Mutations at the interface of a nanobody designed against a Rosistilla protein

The target was the SseB protein N-terminal domain-containing protein from Rosistilla.

Target sequence: MDDLSSESVNLQPWLLLSDAGPACWQMQDDRIALAMFTDQAKAQQYATNAQLQNSQCLQPSPIDLVRTMAMCVEGAIEVAVLDPDQNSARRVFDLPVILKKVRDDLRAGKPLTW

Starting nanobody, numbered sequentially along the chain: AVQLQASGGGFVQPGGSLRLSCAASGFTFSFLSMGWFRQAPGKEREFVSAITRLGSSTYYADSVKGRFTISRDNSKNTVYLQMNSLRAEDTATYYCAAKLFFSTKAKKYSYWGQGTQVTVSS

Here is the predicted structure of the unmutated complex.
Amino acid sequence: MDDLSSESVNLQPWLLLSDAGPACWQMQDDRIALAMFTDQAKAQQYATNAQLQNSQCLQPSPIDLVRTMAMCVEGAIEVAVLDPDQNSARRVFDLPVILKKVRDDLRAGKPLTW
Amino acid sequence: AVQLQASGGGFVQPGGSLRLSCAASGFTFSFLSMGWFRQAPGKEREFVSAITRLGSSTYYADSVKGRFTISRDNSKNTVYLQMNSLRAEDTATYYCAAKLFFSTKAKKYSYWGQGTQVTVSS
């Protein structure tokens, strides 16, 4: 099922949730991005390196992830990043674009992809 | 979609107590910060109280501090507002609201309940 061109189709990312909400990452252009992680260990290491206290690693269901992204956009967080560290991230996602695609795919009866 | 149902309002005399409840569905409740707001006729909606997603921090408007207590039970997907020492000026429609990122400002809340009426009169 999985190849490099379809890596995002099977992605079930982890989030770091503090009491105030999901962890975010500041991009070089000052945009704030939702932080996502390919595995729990990367999320835990990020929390340690960024000195995030009282955070919890969670792997949301696909539906809960989409709803989380929608709530981010409503709060003016329109970007997500995968596996961020101090200087870079593995991949950048445009949340309004992803949400529009997901909505269009659901209305067309198509499987969800990222 | 997040659905919020507030209940527990009613008529009460000054000095009395009421407990409001707000049941949530359609999202994982423990992801959400919750707030209570109120609106009297002819007035703008105002902040009453808010609680973070795990309940470690609570916040109150000065006008209700010491009299109202917000709490949540994540196992029951419910947030509560215990209102003691009620006054005539507490008369309003009370709304519960939810958001992903904590705030005390109404404009930052994404989902709102229908509201429940609280009337304090002698």
């Amino acid at each position: 099922m999985d190849d490099l061109s379809s890596e995002s189709v099977n992605l079930q990312p982890w989030l770091l949730l503090s009491d105030a909400g999901p962890a975010c990452w500041q991009m070089q252009d000052d945009r704030i991005a939702l932080a996502m992680f390919t595995d729990q260990a990367k999320a835990q290491q990020y929390a340690t390196n960024a000195q995030l206290q009282n955070s919890q690693c969670l792997q949301p269901s696909p539906i809960d992830l989409v709803r989380t992204m929608a709530m981010c956009v409503e709060g003016a967080i329109e970007v997500a990043v995968l596996d961020p560290d101090q200087n870079s991230a593995r991949r950048v996602f445009d949340l309004p674009v992803i949400l529009k695609k997901v909505r269009d795919d659901l209305r067309a009866g198509k499987p969800l992809t990222w | 979609a997040v659905q919020l149902q507030a209940s527990g309002g009613g008529f009460v005399q000054p000095g009395g107590s009421l407990r409001l409840s707000c049941a949530a569905s359609g999202f994982t409740f423990s992801f959400l910060s919750m707030g209570w707001f109120r609106q009297a006729p002819g007035k703008e909606r105002e902040f009453v109280s808010a609680i973070t997603r795990l309940g470690s921090s609570t916040y109150y408007a000065d006008s209700v501090k010491g009299r109202f207590t917000i709490s949540r039970d994540n196992s029951k997907n419910t947030v509560y507002l215990q209102m003691n020492s009620l006054r005539a000026e507490d008369t309003a429609t009370y709304y519960c609201a939810a958001k992903l990122f904590f705030s005390t400002k109404a404009k930052k809340y994404s989902y709102w309940g229908q509201g429940t009426q609280v009337t304090v009169s002698s």

All structures and outcomes here were computed, and none has been tested experimentally.

The first variant changed phenylalanine 31 to asparagine in the binder's CDR1, where the ring had rested against target residues Leu17, Leu58 and Pro60. It was predicted to bind worse than the starting design. No reliable pose emerged, but a small polar amide probably suited this hydrophobic patch poorly.

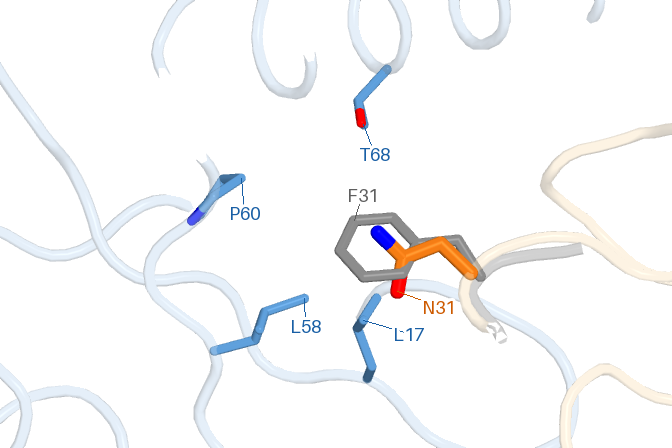
Phenylalanine 31 (gray) to asparagine (orange), with target residues Leu17, Leu58, Pro60 and Thr68 in blue. Each close-up shows one of several predicted models, with close polar atoms joined by dashes; the discussion ignores those that don't recur across predictions.

Next door, leucine 32, which touched Met71 on a target helix, was changed to methionine. Computed binding went down, and the starting design remained the current lead. The variant could not be placed with certainty; perhaps branched leucine fitted better than a more flexible chain.

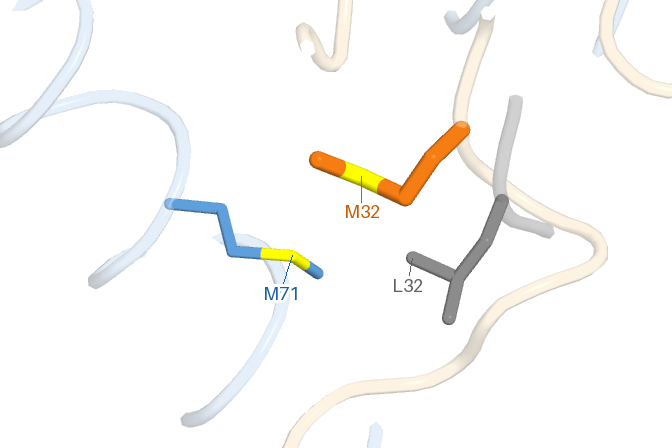
Leucine 32 to methionine, beside target Met71.

Another variant changed phenylalanine 31 to methionine, again replacing the ring that lay on the target's Leu17, Leu58 and Pro60. This was expected to be a much stronger binder and became the current lead. Met31 kept both leucine contacts and gave up the proline. The patch seemed to favor a hydrophobic side chain more adaptable than a rigid ring.

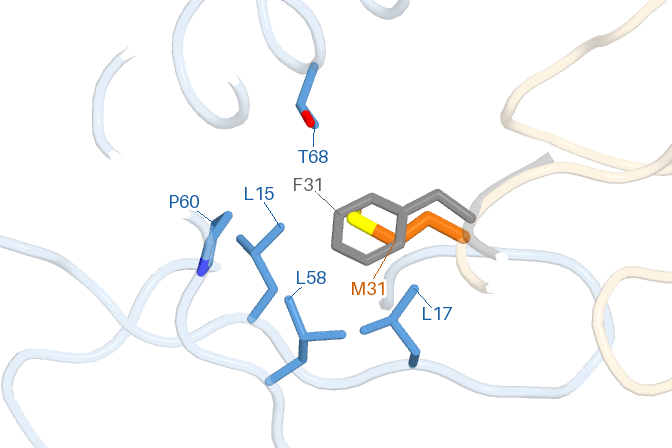
Phenylalanine 31 to methionine, near target Leu15, Leu17, Leu58, Pro60 and Thr68.

On that background, serine 56 to glycine in CDR2 came with phenylalanine 102 to alanine in CDR3. Ser56 had hydrogen-bonded to Asp19 in a target loop, while Phe102 had met the adjacent Ala20 through packing and a backbone hydrogen bond. The pair was computed to be favorable, and both were carried forward. Gly56 bonded to Asp19 through its backbone, and Ala102 kept only the backbone bond. Glycine may have eased the turn around the aspartate, though this variant could not separate the two mutations.

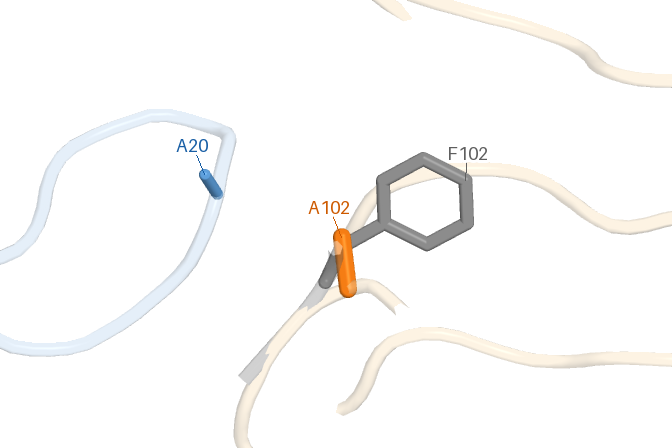
Phenylalanine 102 to alanine, beside target Ala20.

Leucine 54 to tyrosine in CDR2 was then combined with leucine 100 to phenylalanine in CDR3. The backbone of Leu54 had bonded to target Asp19, and Leu100 had nestled among target Pro22, Thr68 and Met71. Computed binding fell sharply. There was no dependable pose to inspect, and either ring might have been too bulky.

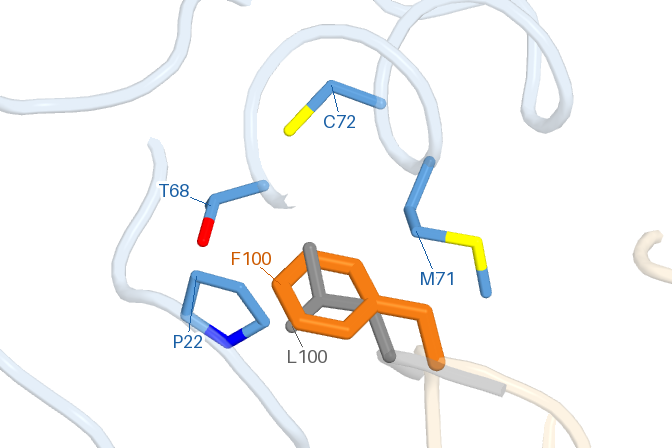
Leucine 100 to phenylalanine, among target Pro22, Thr68, Met71 and Cys72.

Glycine 26 to lysine, at a CDR1 position whose backbone bonded to target Arg67, was paired with leucine 100 to glutamine, at the contact with target Pro22, Thr68 and Met71. The variant was predicted to bind far worse than the current lead. Its placement was uncertain. Losing glycine's backbone freedom or putting an amide on a largely nonpolar surface could each have been responsible.

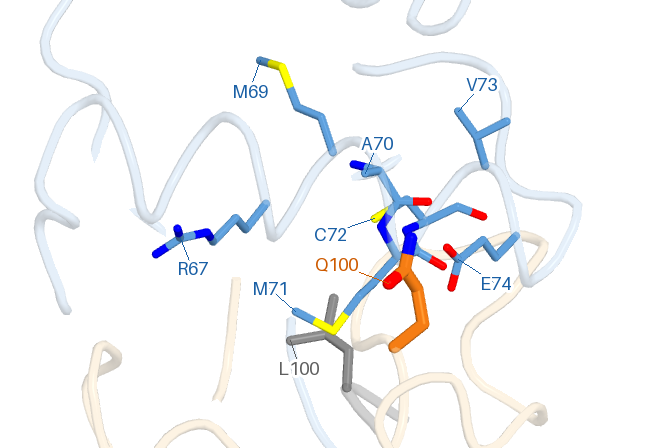
Leucine 100 to glutamine, overlaid on the earlier design's pose, with target residues Arg67, Met71, Cys72 and Glu74.

Changing glycine 56 to serine restored the original residue where the binder's backbone now bonded to target Asp19. This was computed to be unfavorable, so glycine stayed. Serine again hydrogen-bonded to Asp19, but the backbone interaction apparently suited the turn better. This isolated a predicted benefit for Gly56, while the contribution of Ala102 remained unsettled.

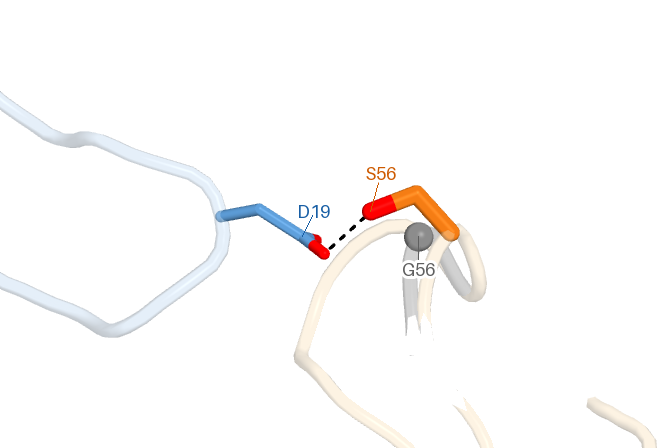
Glycine 56 to serine, beside target Asp19.

In CDR3, lysine 99 to threonine altered a residue with no persistent target contact. Computed binding went up, and the variant became the current lead. Thr99 only grazed target Met71, but other contacts shifted. The binder's Gly55 gained a backbone bond to Asp19, its Phe101 traded Cys24 and Cys72 for Gly21, and its Ala102 lost the bond to Ala20. These changes did not clearly explain the gain, which may have come from loop conformation.

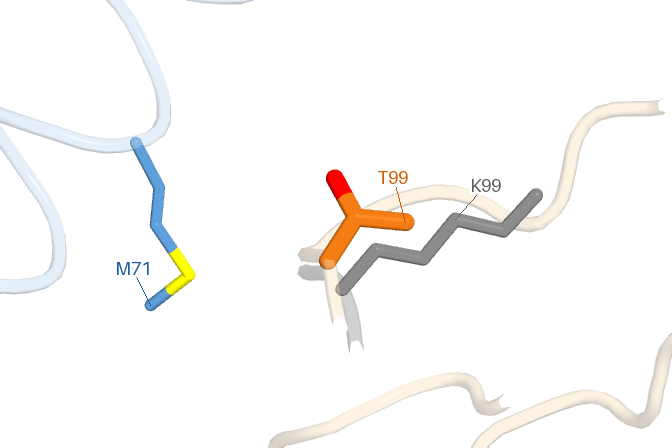
Lysine 99 to threonine, near target Met71.

Phenylalanine 27 to glutamine in CDR1 was tried with threonine 52 to tyrosine in CDR2. Phe27 had lain along the target helix at Asp64, Arg67 and Met71, and Thr52 had both touched and hydrogen-bonded to target Asp19. The result was expected to be a much weaker binder. With no trustworthy pose, lost aromatic packing and crowding near Asp19 were both plausible causes.

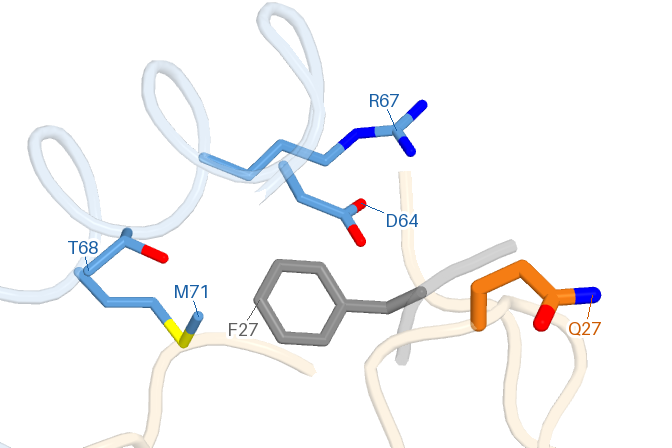
Phenylalanine 27 to glutamine, overlaid on the earlier design's pose, with target Asp64, Arg67, Thr68 and Met71.

The same helix-facing ring was replaced in a variant combining phenylalanine 27 to asparagine with arginine 53 to threonine. From CDR2, Arg53 had leaned on target Leu17 and Asp19 and hydrogen-bonded to Gln56 and the backbones of Ser18 and Asp19. Computed binding dropped steeply. No clear binding mode remained, possibly because two well-connected side chains had been shortened at once.

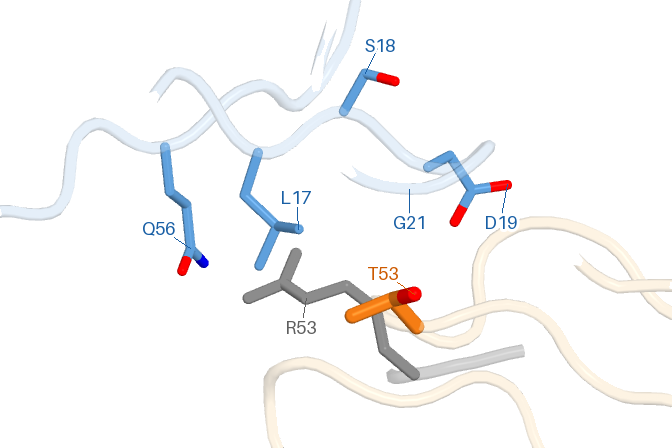
Arginine 53 to threonine, with target Leu17, Ser18, Asp19 and Gln56.

Arginine 53 to isoleucine changed only the residue spanning target Leu17, Ser18, Asp19 and Gln56. It was predicted to bind worse. Ile53 lay against the first three and kept the backbone bond to Asp19, and the binder's Met31 picked up target Thr68. However, the hydrogen bonds to Ser18 and Gln56 disappeared, suggesting that packing could not replace arginine's long polar reach.

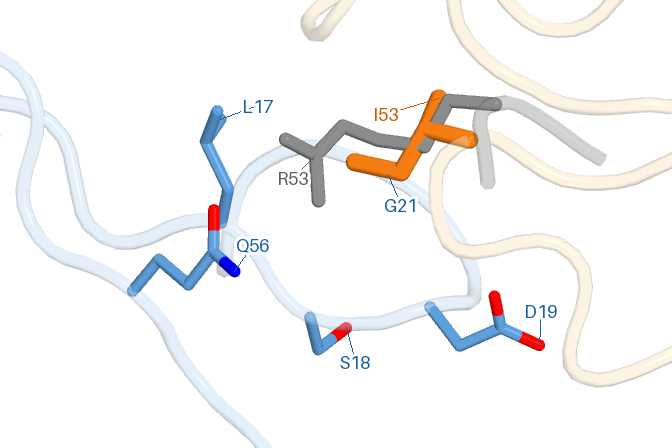
Arginine 53 to isoleucine, with target Leu17, Ser18, Asp19 and Gln56.

Two CDR3 mutations came together, phenylalanine 101 to histidine and tyrosine 111 to arginine. Phe101 had covered target Gly21, Pro22 and Ile77, and Tyr111 had rested on target Met71. The combination was computed to be unfavorable. His101 lost Ile77 but hydrogen-bonded to the Pro22 backbone, while Arg111 exchanged Met71 for a salt bridge to target Glu74, against which binder Ser110 now also packed. Farther away, the binder's Val2 and Gly26 let go of Arg67, and its Thr28 lost a backbone bond to Asp64. The new polar interactions apparently did not repay these losses.

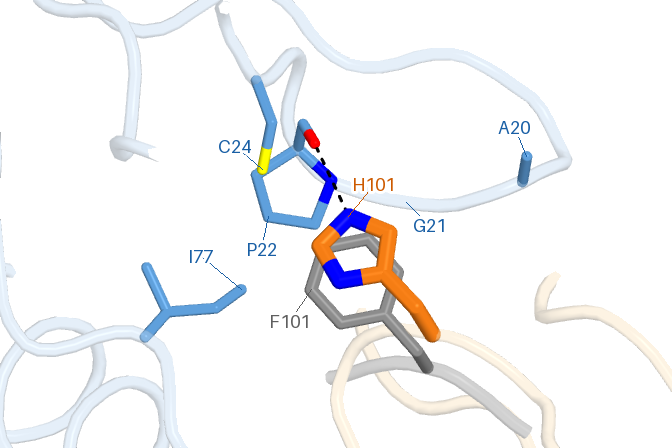
Phenylalanine 101 to histidine, near target Gly21, Pro22, Cys24 and Ile77.

Threonine 52 to asparagine, at a hydrogen bond to target Asp19, accompanied leucine 100 to isoleucine, at the contact with target Pro22, Thr68 and Met71. Computed binding was essentially unchanged, and the current lead was retained. Both new residues preserved those interactions, with Asn52 also reaching target Ala20 and Ile100 reaching Cys72. Similar size and chemistry probably made the pair tolerable.

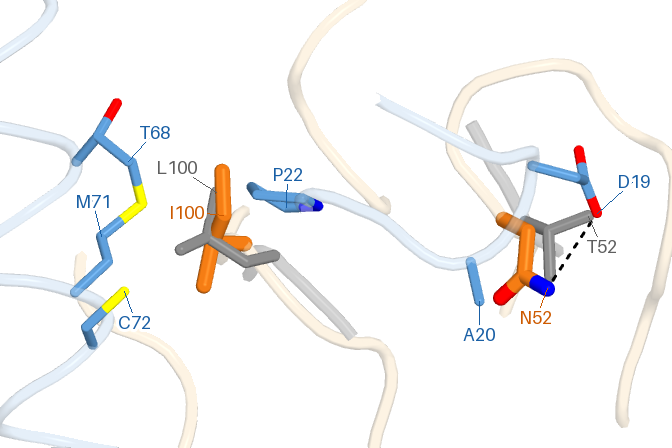
Leucine 100 to isoleucine and threonine 52 to asparagine, with target Asp19, Ala20, Pro22, Thr68, Met71 and Cys72.

Threonine 52 to isoleucine and leucine 54 to phenylalanine replaced two residues that each touched and hydrogen-bonded to target Asp19. This variant was expected to be a weaker binder. Ile52 still touched the aspartate but made no hydrogen bond, and Phe54 lay against target Leu17 and Gln56 instead. The binder's Arg53 also lost Asp19 and its Leu32 lost Met71, although its Ala102 regained Ala20. A loosened grip on Asp19 was the likely cost.

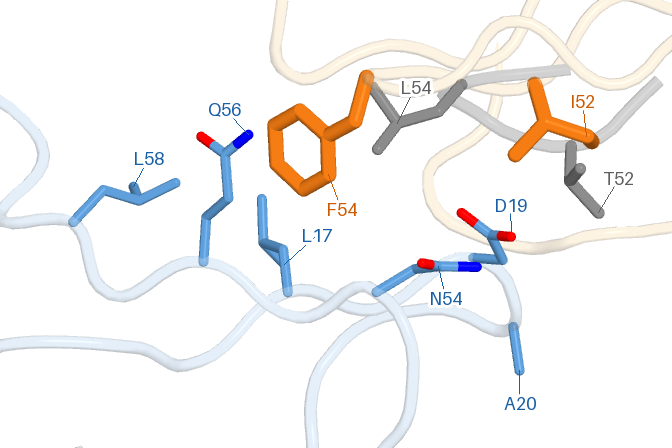
Leucine 54 to phenylalanine and threonine 52 to isoleucine, near target Leu17, Asp19, Ala20 and Gln56.

Alanine 106 to glutamate introduced a charge at a CDR3 position with no lasting target contact. The variant was predicted to bind about as well as the current lead and was not kept. Glutamate found no steady partner on the target either, which probably explained the indifference.

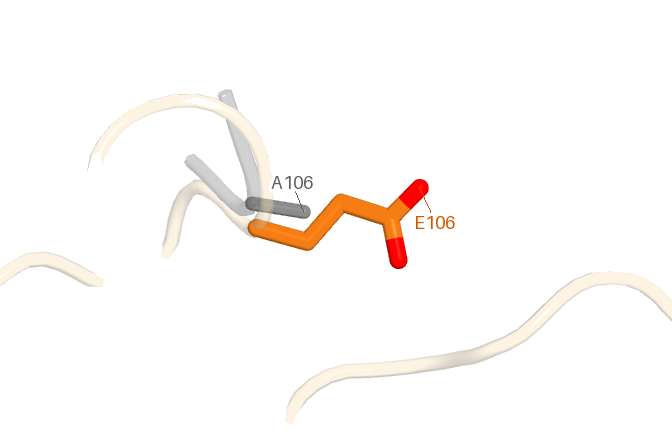
Alanine 106 to glutamate, with no target residue close enough to be drawn.

Leucine 100 to tyrosine changed just the side chain lodged among target Pro22, Thr68 and Met71. It was computed to be strongly unfavorable. No convincing pose was found, but the result suggested that this site had too little room for an aromatic ring, consistent with the earlier variant containing Phe100.

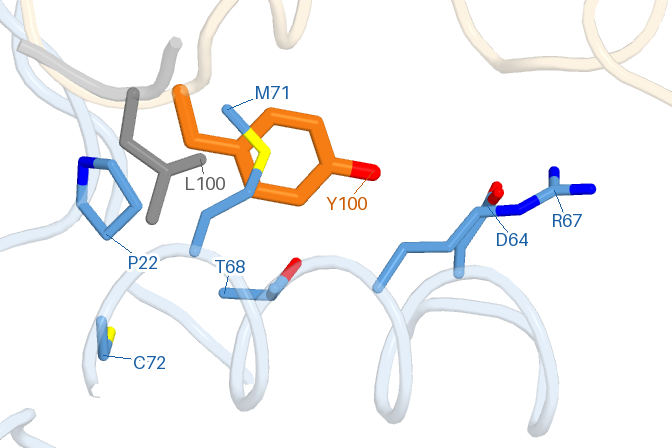
Leucine 100 to tyrosine, among target Pro22, Thr68, Met71 and Cys72.

The best design overall carried phenylalanine 31 to methionine, serine 56 to glycine, lysine 99 to threonine and phenylalanine 102 to alanine. It was predicted to bind far better than the starting nanobody, with a well-defined modelled interface.

Final sequence: AVQLQASGGGFVQPGGSLRLSCAASGFTFSMLSMGWFRQAPGKEREFVSAITRLGGSTYYADSVKGRFTISRDNSKNTVYLQMNSLRAEDTATYYCAATLFASTKAKKYSYWGQGTQVTVSS

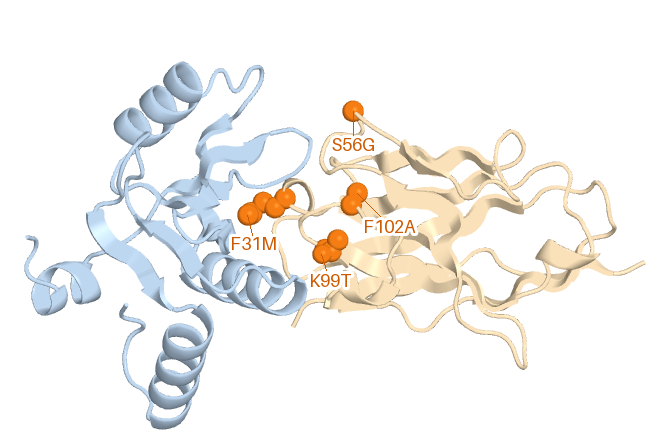
The final complex, with the target in pale blue, the binder in pale orange and the mutated side chains as orange spheres.

The predictions favored a binder that surrounded target Asp19 with hydrogen bonds from CDR2. That meant a small polar residue at binder position 52, backbone contacts from 53 through 56, glycine at 56, and arginine at 53 to reach target Ser18 and Gln56. They also favored hydrophobic cover around target Met71, supplied by the binder's Phe27, Leu32, Leu100 and Tyr111, with Phe101 nearby on target Pro22 and Ile77. Binder Gly26, Thr28 and Ser110 added hydrogen bonds along the helix. Flexible, nonpolar methionine did best at position 31, and threonine was preferred to lysine at 99, probably indirectly.

The predictions argued against asparagine at 31, methionine at 32, isoleucine at 53 and an aromatic ring at 100, where a compact aliphatic side chain seemed to fit. They also disfavored polar replacements at 27, 100 and 101, lysine at 26, arginine at 111, bulky or nonpolar residues at 52 and rings at 54, although that evidence came only from paired mutations.